Q: Which surface does the binder cover? The target is a tetratricopeptide repeat-containing protein from Flavobacteriaceae, possibly a single domain, and the binder is a nanobody, numbered sequentially along its chain.

Target: MNREDFFESLDADNPPEDFAPALKVLWHDAQEDWEAAHDIAQDMPDNLGSWLHGYLHLKEGDRWNAAYWYRQANQPFPESGITAEFDRLLEYLLNT

Starting design: EVQLVESGGGLVQAGGSLRLSCVASGISVSKAALAWYRQPPGNERDWVATIHKAYTAYADSVKGRFTVSRDNAKNTLYLQMNSLEPEDTATYYCWDYGKKIWGQGTLVTVSS

Co-folded model of the target and the binder:
């Protein structure tokens, strides 16, 4: 899967069923549906789930909660803003 | 019918700036997932930048120099290109991911 495929999928009403949970989080986030994205991320038990969870709280301005989740994810707390962090997450997922 | 029409290309010296326009009809640039691609002479089309709602992303080769934006009232997508290099010479296309429609392209030539 590449970046073009991800953005092509955004024309549909729902994420592709074969997207991994992490990609579905970013899909819903790109659609500006924070609740749907958060519902998936909070149920992911791994470090990637924590990273996505922290990102979503950062996006809503809850830096305290975001910092907790970034620590759980063992990821650096972002200093470059939300658009850069979305891009970093998407690039990570597309390369794994 | 969806149409994308690029304009604003031309000849520019290295270090210069250009702003490209892509006027859309049949879609709303405020809602569509849109991109700029470029095709250097004799090469394949390369992704340049993407915009969807609040999100933008850029190819590594153009980060910090190019900015994608839009004017919803004019239904127009823009690409501001600064610090142009000869390697930026290409035909630039706008693309609608959902409709899978290309514009006709606008040629940018960057001279040394």
């Amino acid at each position: 899967m590449n970046r073009e495929d991800f953005f092509e999928s955004l024309d549909a009403d729902n994420p592709p069923e074969d997207f991994a949970p992490a990609l579905k989080v970013l899909w819903h986030d790109a659609q500006e549906d924070w609740e749907a994205a958060h519902d998936i991320a909070q149920d992911m038990p791994d470090n990637l789930g924590s990273w996505l969870h922290g990102y979503l709280h950062l996006k809503e301005g809850d830096r305290w909660n975001a910092a907790y989740w970034y620590r759980q994810a063992n990821q650096p707390f972002p200093e470059s803003g939300i658009t850069a962090e979305f891009d970093r997450l998407l690039e990570y997922l597309l390369n794994t | 019918e969806v149409q994308l029409v690029e304009s604003g290309g031309g000849l520019v010296q290295a270090g210069g700036s250009l702003r490209l326009s892509c006027v859309a009809s049949g879609i709303s640039v405020s809602k569509a997932a849109l991109a700029w691609y470029r095709q250097p002479p004799g090469n394949e089309r390369d992704w340049v930048a993407t915009i969807h709602k609040a999100y933008t992303a850029y190819a590594d080769s153009v980060k910090g120099r190019f900015t994608v934006s839009r004017d919803n009232a004019k239904n127009t997508l823009y690409l501001q290109m600064n610090s142009l290099e000869p390697e930026d010479t290409a035909t630039y296309y706008c693309w609608d991911y959902g409709k899978k429609i290309w514009g006709q392209g606008t040629l940018v030539t960057v001279s040394s």

A: The site is a largely helical patch drawn from three stretches of the target: Arg3 to Asp11, Ala30 to Glu32, and Thr83 to Leu90. Every structure and binding effect here is computed, not measured. The starting design has no reliable pose.

Q: Take p.Lys53Trp/p.Tyr97Glu, in the binder's CDR2 and CDR3, where the original contacts are unknown. Is it predicted to be affinity-enhancing, affinity-reducing or neutral?

A: Affinity-reducing, so the starting design stays. The variant also lacks a dependable pose, leaving no contacts to explain the result.

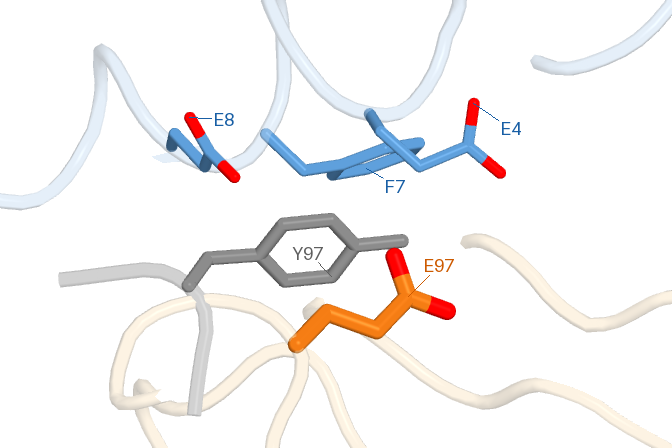
Close-up of p.Tyr97Glu with target Glu4, Phe7 and Glu8, showing the old side chain in gray, the new in orange and target residues in blue. The close-ups each come from a single predicted structure, whose polar contacts are dashed; only those that persist from model to model count as bonds in the text.

Q: His52 in CDR2 likewise has no known partners. Is p.His52Phe tolerated without loss of predicted affinity?

A: Yes, and predicted affinity even improves, making this the best design so far. A credible pose appears, with Phe52 against target Phe7, Leu10, Ala30 and Gln31. A nonpolar ring probably suits this mostly hydrophobic spot better than polar histidine.

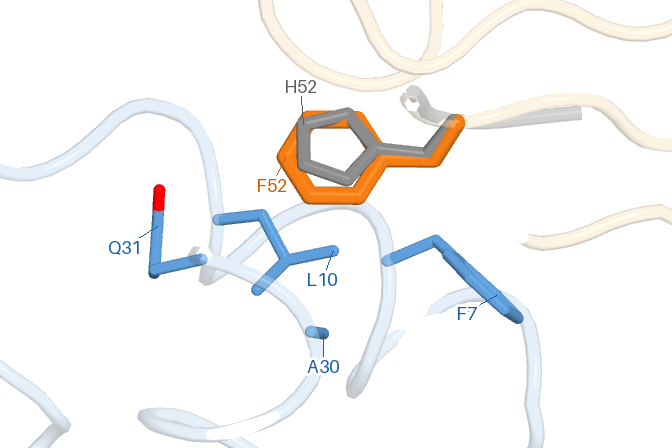
Close-up of p.His52Phe with target Phe7, Leu10, Ala30 and Gln31.

Q: p.Phe52Glu/p.Tyr55Trp replaces that ring along with CDR2's Tyr55, which hydrogen-bonds to target Arg3 and Asp87 and lies against Phe7 and Phe86. Is it favourable for modelled binding?

A: No, unfavourable, and the pose becomes uncertain. Burying a charge at 52 could be costly, and tryptophan may crowd 55, but their effects cannot be separated.

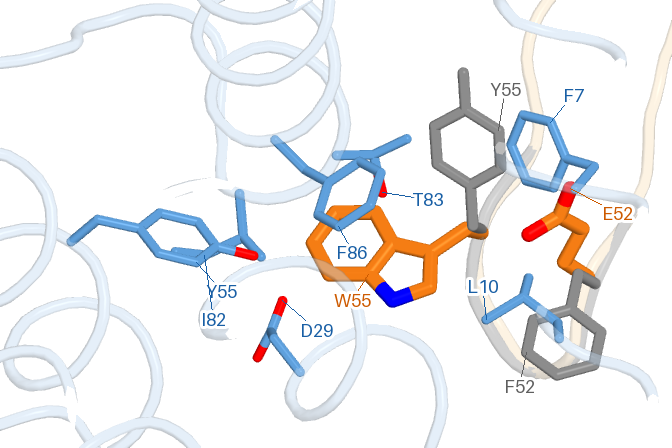
Close-up of p.Phe52Glu/p.Tyr55Trp laid onto the earlier design's pose, with target Phe7, Leu10, Thr83 and Phe86.

Q: Is p.Phe52Ile alone, at that same spot by target Leu10 and Ala30, a predicted gain or loss?

A: Seemingly a large loss, with no trustworthy pose. Hydrophobicity alone appears insufficient: branched isoleucine probably cannot reproduce the flat ring's fit.

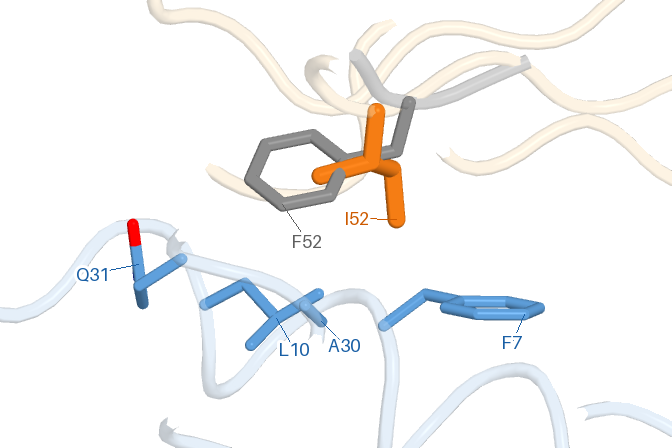
Close-up of p.Phe52Ile with target Phe7, Leu10, Ala30 and Gln31.

Q: Binder Ala54 grazes target Glu32 and Thr83, while Gly98 in CDR3 grazes Glu8 and Asp11. Is p.Ala54Val/p.Gly98Asp a stronger predicted binder than the best design so far?

A: No, much weaker, and it cannot be placed reliably. Asp98 might be repelled by those acidic neighbours, though the valine could also contribute.

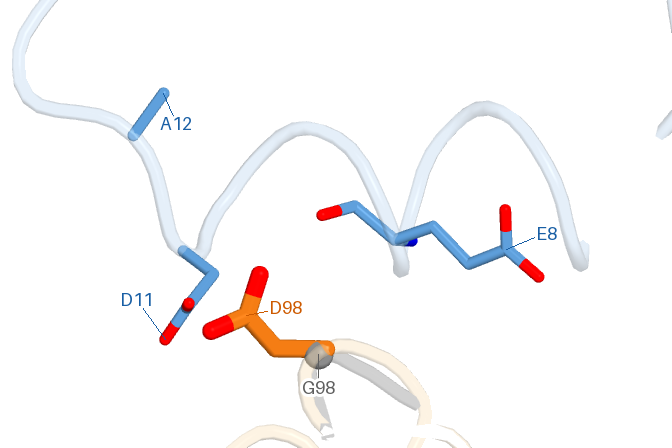
Close-up of p.Gly98Asp laid onto the earlier design's pose, with target Glu8, Asp11 and Ala12.

Q: p.Tyr55Leu/p.Thr56Leu replaces the tyrosine bonded to target Arg3 and Asp87, and a threonine that brushes target Thr83. How does the prediction classify it?

A: Affinity-enhancing, and both mutations carry forward. Leu55 gives up the hydrogen bonds but still meets target Phe7 and Phe86, while Leu56 only brushes Thr83. Binder Trp47 gains contact with target Phe7 as Phe52 loses it, and the backbone of binder Ala54 bonds to target Glu32. The smaller residue at 55 may let the loop settle differently, although neither leucine is tested alone.

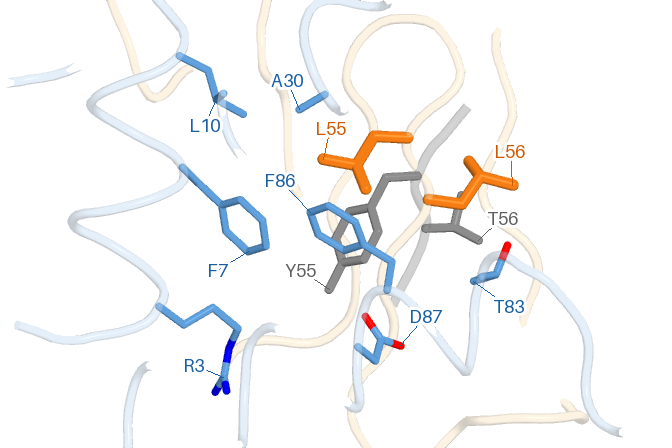
Close-up of p.Tyr55Leu/p.Thr56Leu with target Arg3, Phe7, Thr83, Phe86 and Asp87.

Q: Ala33 in CDR1 scarcely reaches target Phe7, and Ala54 has that backbone bond. Is p.Ala33Val/p.Ala54Arg tolerated without loss of predicted affinity?

A: Yes, and it improves, giving a new best design so far. Val33 packs against target Phe7 and Leu10. Arg54 keeps the backbone bond and rests against target Glu32, and binder Ala57 now meets target Phe7. Fuller hydrophobic packing and a positive charge beside an acid could both help.

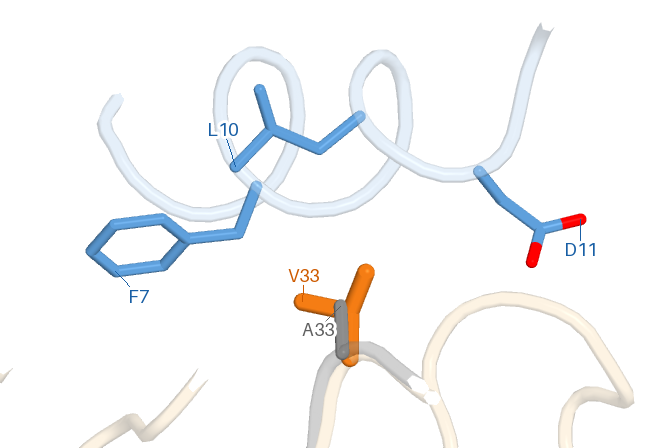
Close-up of p.Ala33Val with target Phe7, Leu10 and Asp11.

Q: Binder Tyr97 lies against target Glu4, Phe7 and Glu8. Is p.Tyr97His favourable in the prediction?

A: No, strongly unfavourable. His97 keeps target Glu8 and hydrogen-bonds to Asp11, but leaves Glu4 and Phe7. Binder Val33 and Trp47 also lose target Phe7, although Leu55 picks it up, and Arg54 loses its backbone bond. One new hydrogen bond apparently cannot replace the larger ring's packing.

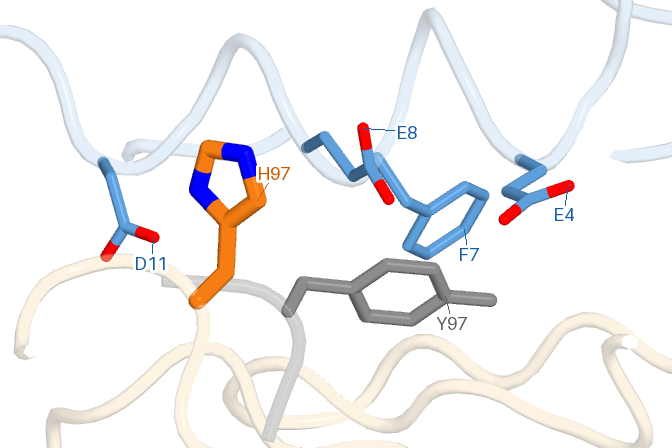
Close-up of p.Tyr97His with target Glu4, Phe7, Glu8 and Asp11.

Q: p.Ala57Tyr/p.Tyr97Asn changes two binder residues that both touch target Phe7. Is the expected result a gain or a loss?

A: Seemingly a large loss, with no convincing pose. Removing the ring at 97 is a plausible cause, given the histidine result, but Tyr57 might also be too bulky.

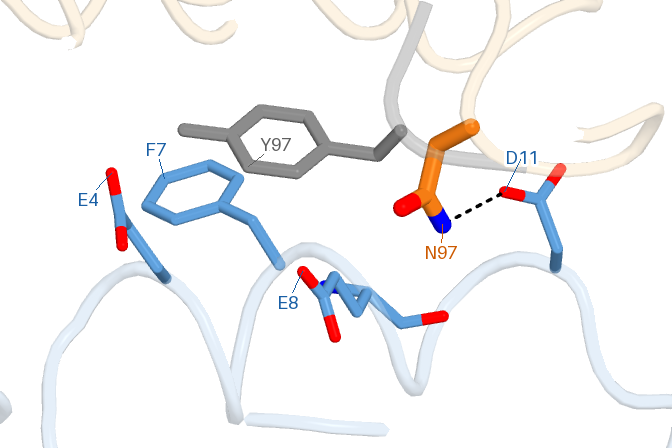
Close-up of p.Tyr97Asn with target Glu4, Phe7, Glu8 and Asp11.

Q: Binder Lys53 hydrogen-bonds to the side chain and backbone of target Gln31 and touches Glu32; Leu55 rests on target Phe86. Is p.Lys53Arg/p.Leu55Ile modelled as stronger than the best design so far?

A: No, far weaker. Arg53 retains only the backbone bond of the two, and Ile55 adds target Ala30. Binder Arg54 loses target Glu32, and binder Asp60 comes near the like-charged target Glu91. Even these conservative swaps seem to disturb the fit of CDR2.

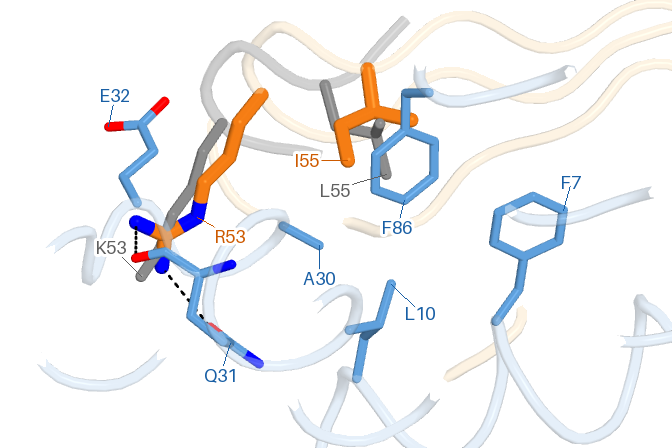
Close-up of p.Lys53Arg/p.Leu55Ile with target Ala30, Gln31, Glu32 and Phe86.

Q: p.Tyr97Phe/p.Gly98Tyr alters the ring over target Glu4, Phe7 and Glu8, and the glycine just touching target Asp11. Which class does the prediction give it?

A: Strongly affinity-reducing, with an unresolved pose. Phenylalanine preserves the ring, so bulk at 98 is the likelier problem, though this pair cannot prove it.

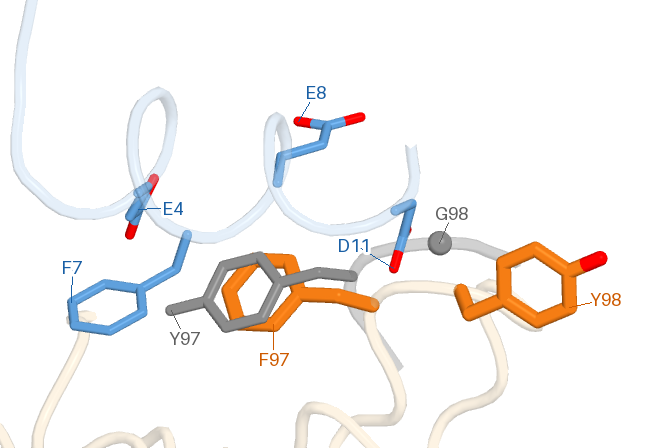
Close-up of p.Tyr97Phe/p.Gly98Tyr with target Glu4, Phe7, Glu8 and Asp11.

Q: Is p.Leu55Ile/p.Gly98Pro, changing the residues beside target Phe86 and Asp11, tolerated without loss of predicted affinity?

A: No, much is lost. Ile55 again adds target Ala30, and Pro98 presses on Asp11, but binder Lys53 and Arg54 each lose a hydrogen bond, and binder Tyr37 leaves target Glu4. Either branching at 55 or stiffness at 98 could shift the interface.

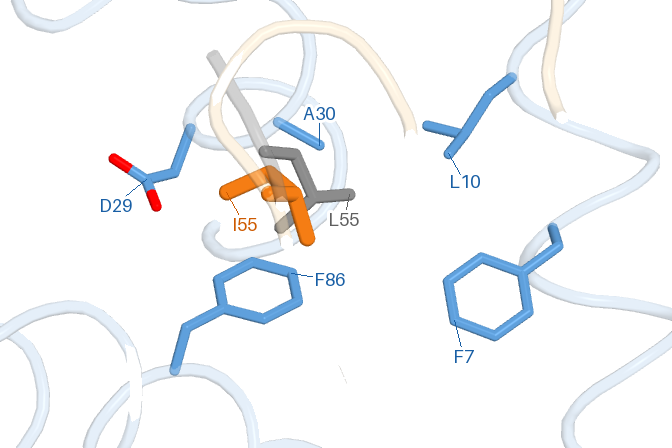
Close-up of p.Leu55Ile with target Phe7, Leu10, Ala30 and Phe86.

Q: Binder Phe52 now covers target Leu10, Ala30 and Gln31, and Arg54 engages Glu32. Is p.Phe52Thr/p.Arg54Tyr favourable for computed binding?

A: No, very unfavourable, and no clear pose remains. Losing the ring may be enough, as with isoleucine, but the charge beside target Glu32 disappears too.

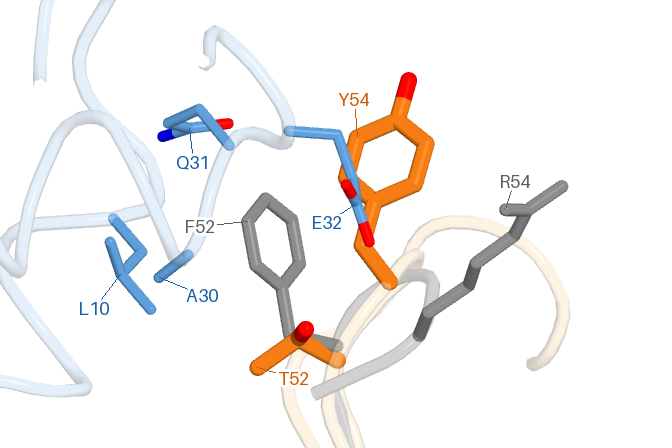
Close-up of p.Phe52Thr/p.Arg54Tyr with target Leu10, Ala30, Gln31 and Glu32.

Q: p.Arg54Ala/p.Leu55Phe changes the neighbours of target Glu32 and Phe86. Is that a predicted gain or loss?

A: Seemingly a loss. Phe55 reaches target Phe7, Leu10 and Ala30 as well as Phe86. Ala54 keeps the backbone bond but not the packing on Glu32, and binder Lys53 loses its bond to the backbone of target Gln31. The wider hydrophobic contact apparently fails to offset the weakened polar edge.

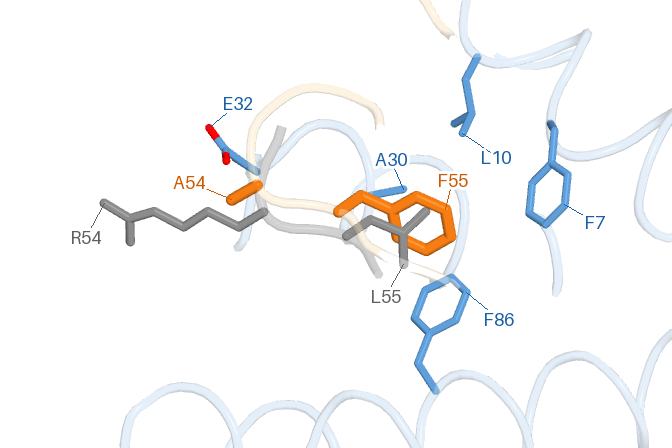
Close-up of p.Arg54Ala/p.Leu55Phe with target Phe7, Leu10, Ala30, Glu32 and Phe86.

Q: Binder Leu55 sits on target Phe86, and Leu56 skims Thr83. Is p.Leu55Trp/p.Leu56Glu expected to bind more strongly than the best design so far?

A: No, far more weakly, and its placement is uncertain. Both variants with Trp55 lose their pose, suggesting crowding, although Glu56 could also be unwelcome on this acidic target.

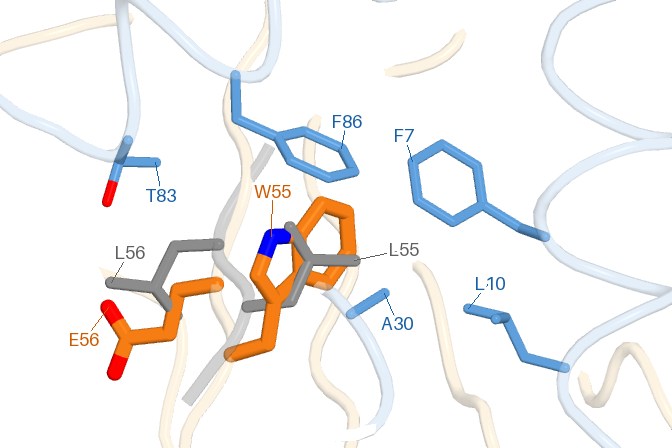
Close-up of p.Leu55Trp/p.Leu56Glu with target Phe7, Thr83 and Phe86.

Q: Binder Ala57 touches target Phe7, and Tyr97 spans Glu4, Phe7 and Glu8. How does the prediction classify p.Ala57Leu/p.Tyr97Phe?

A: Affinity-enhancing, and both are kept. Leu57 extends from target Phe7 to Phe86 and Asp87, while Phe97 retains all three of the tyrosine's partners. Leucine plausibly fills spare room, but the credit cannot be divided. The hydroxyl at 97 seems dispensable, which points further to Tyr98 in the earlier pairing.

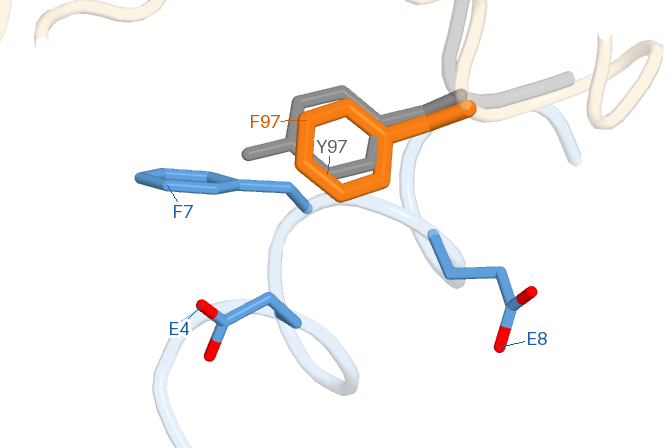
Close-up of p.Tyr97Phe with target Glu4, Phe7 and Glu8.

Q: Binder Val33 nestles against target Phe7 and Leu10. Is p.Val33Pro tolerated without loss of predicted affinity?

A: No, predicted affinity falls, so valine stays. Pro33 touches target Asp11 instead, probably giving up useful hydrophobic packing.

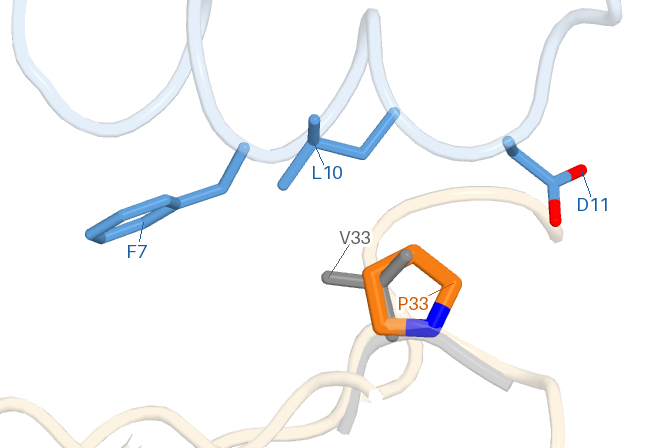
Close-up of p.Val33Pro with target Phe7, Leu10 and Asp11.

Q: Which design is best overall?

A: The one carrying p.Ala33Val/p.His52Phe/p.Ala54Arg/p.Tyr55Leu/p.Thr56Leu/p.Ala57Leu/p.Tyr97Phe. It has a confidently modelled interface and far better predicted binding than the start.

Final design: EVQLVESGGGLVQAGGSLRLSCVASGISVSKAVLAWYRQPPGNERDWVATIFKRLLLYADSVKGRFTVSRDNAKNTLYLQMNSLEPEDTATYYCWDFGKKIWGQGTLVTVSS

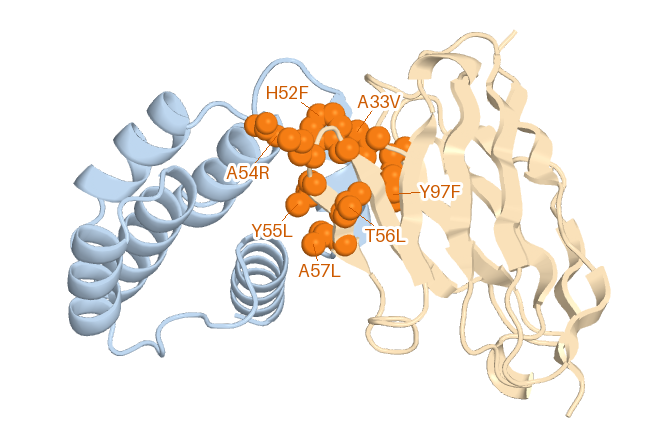
The whole final complex, with the target pale blue, the binder pale orange and side chains that differ from the start as orange spheres.

Q: What does this target want from a binder?

A: The predictions favour a closely fitted hydrophobic centre. Target Phe7 is surrounded by binder Val33, Trp47, Thr50, Leu57 and Phe97, while Leu55 and Leu57 cover target Phe86. The clearest preferences are phenylalanine at 52, against target Leu10, Ala30 and Gln31, and a six-membered aromatic ring at 97.

At the rim, they favour positive, hydrogen-bonding side chains. Binder Lys53 bonds to target Gln31, and binder Arg54, Lys63 and Lys100 form salt bridges with target Glu32, Asp87 and Glu8, respectively. Binder Asp60 remains near the like-charged target Asp87, a possible weakness left untested.

The predictions disfavour losing the ring at 52, smaller polar residues at 97, and proline at 33. Less certainly, since these come only in pairs, they disfavour added acids, isoleucine or tryptophan at 55, and replacing Gly98.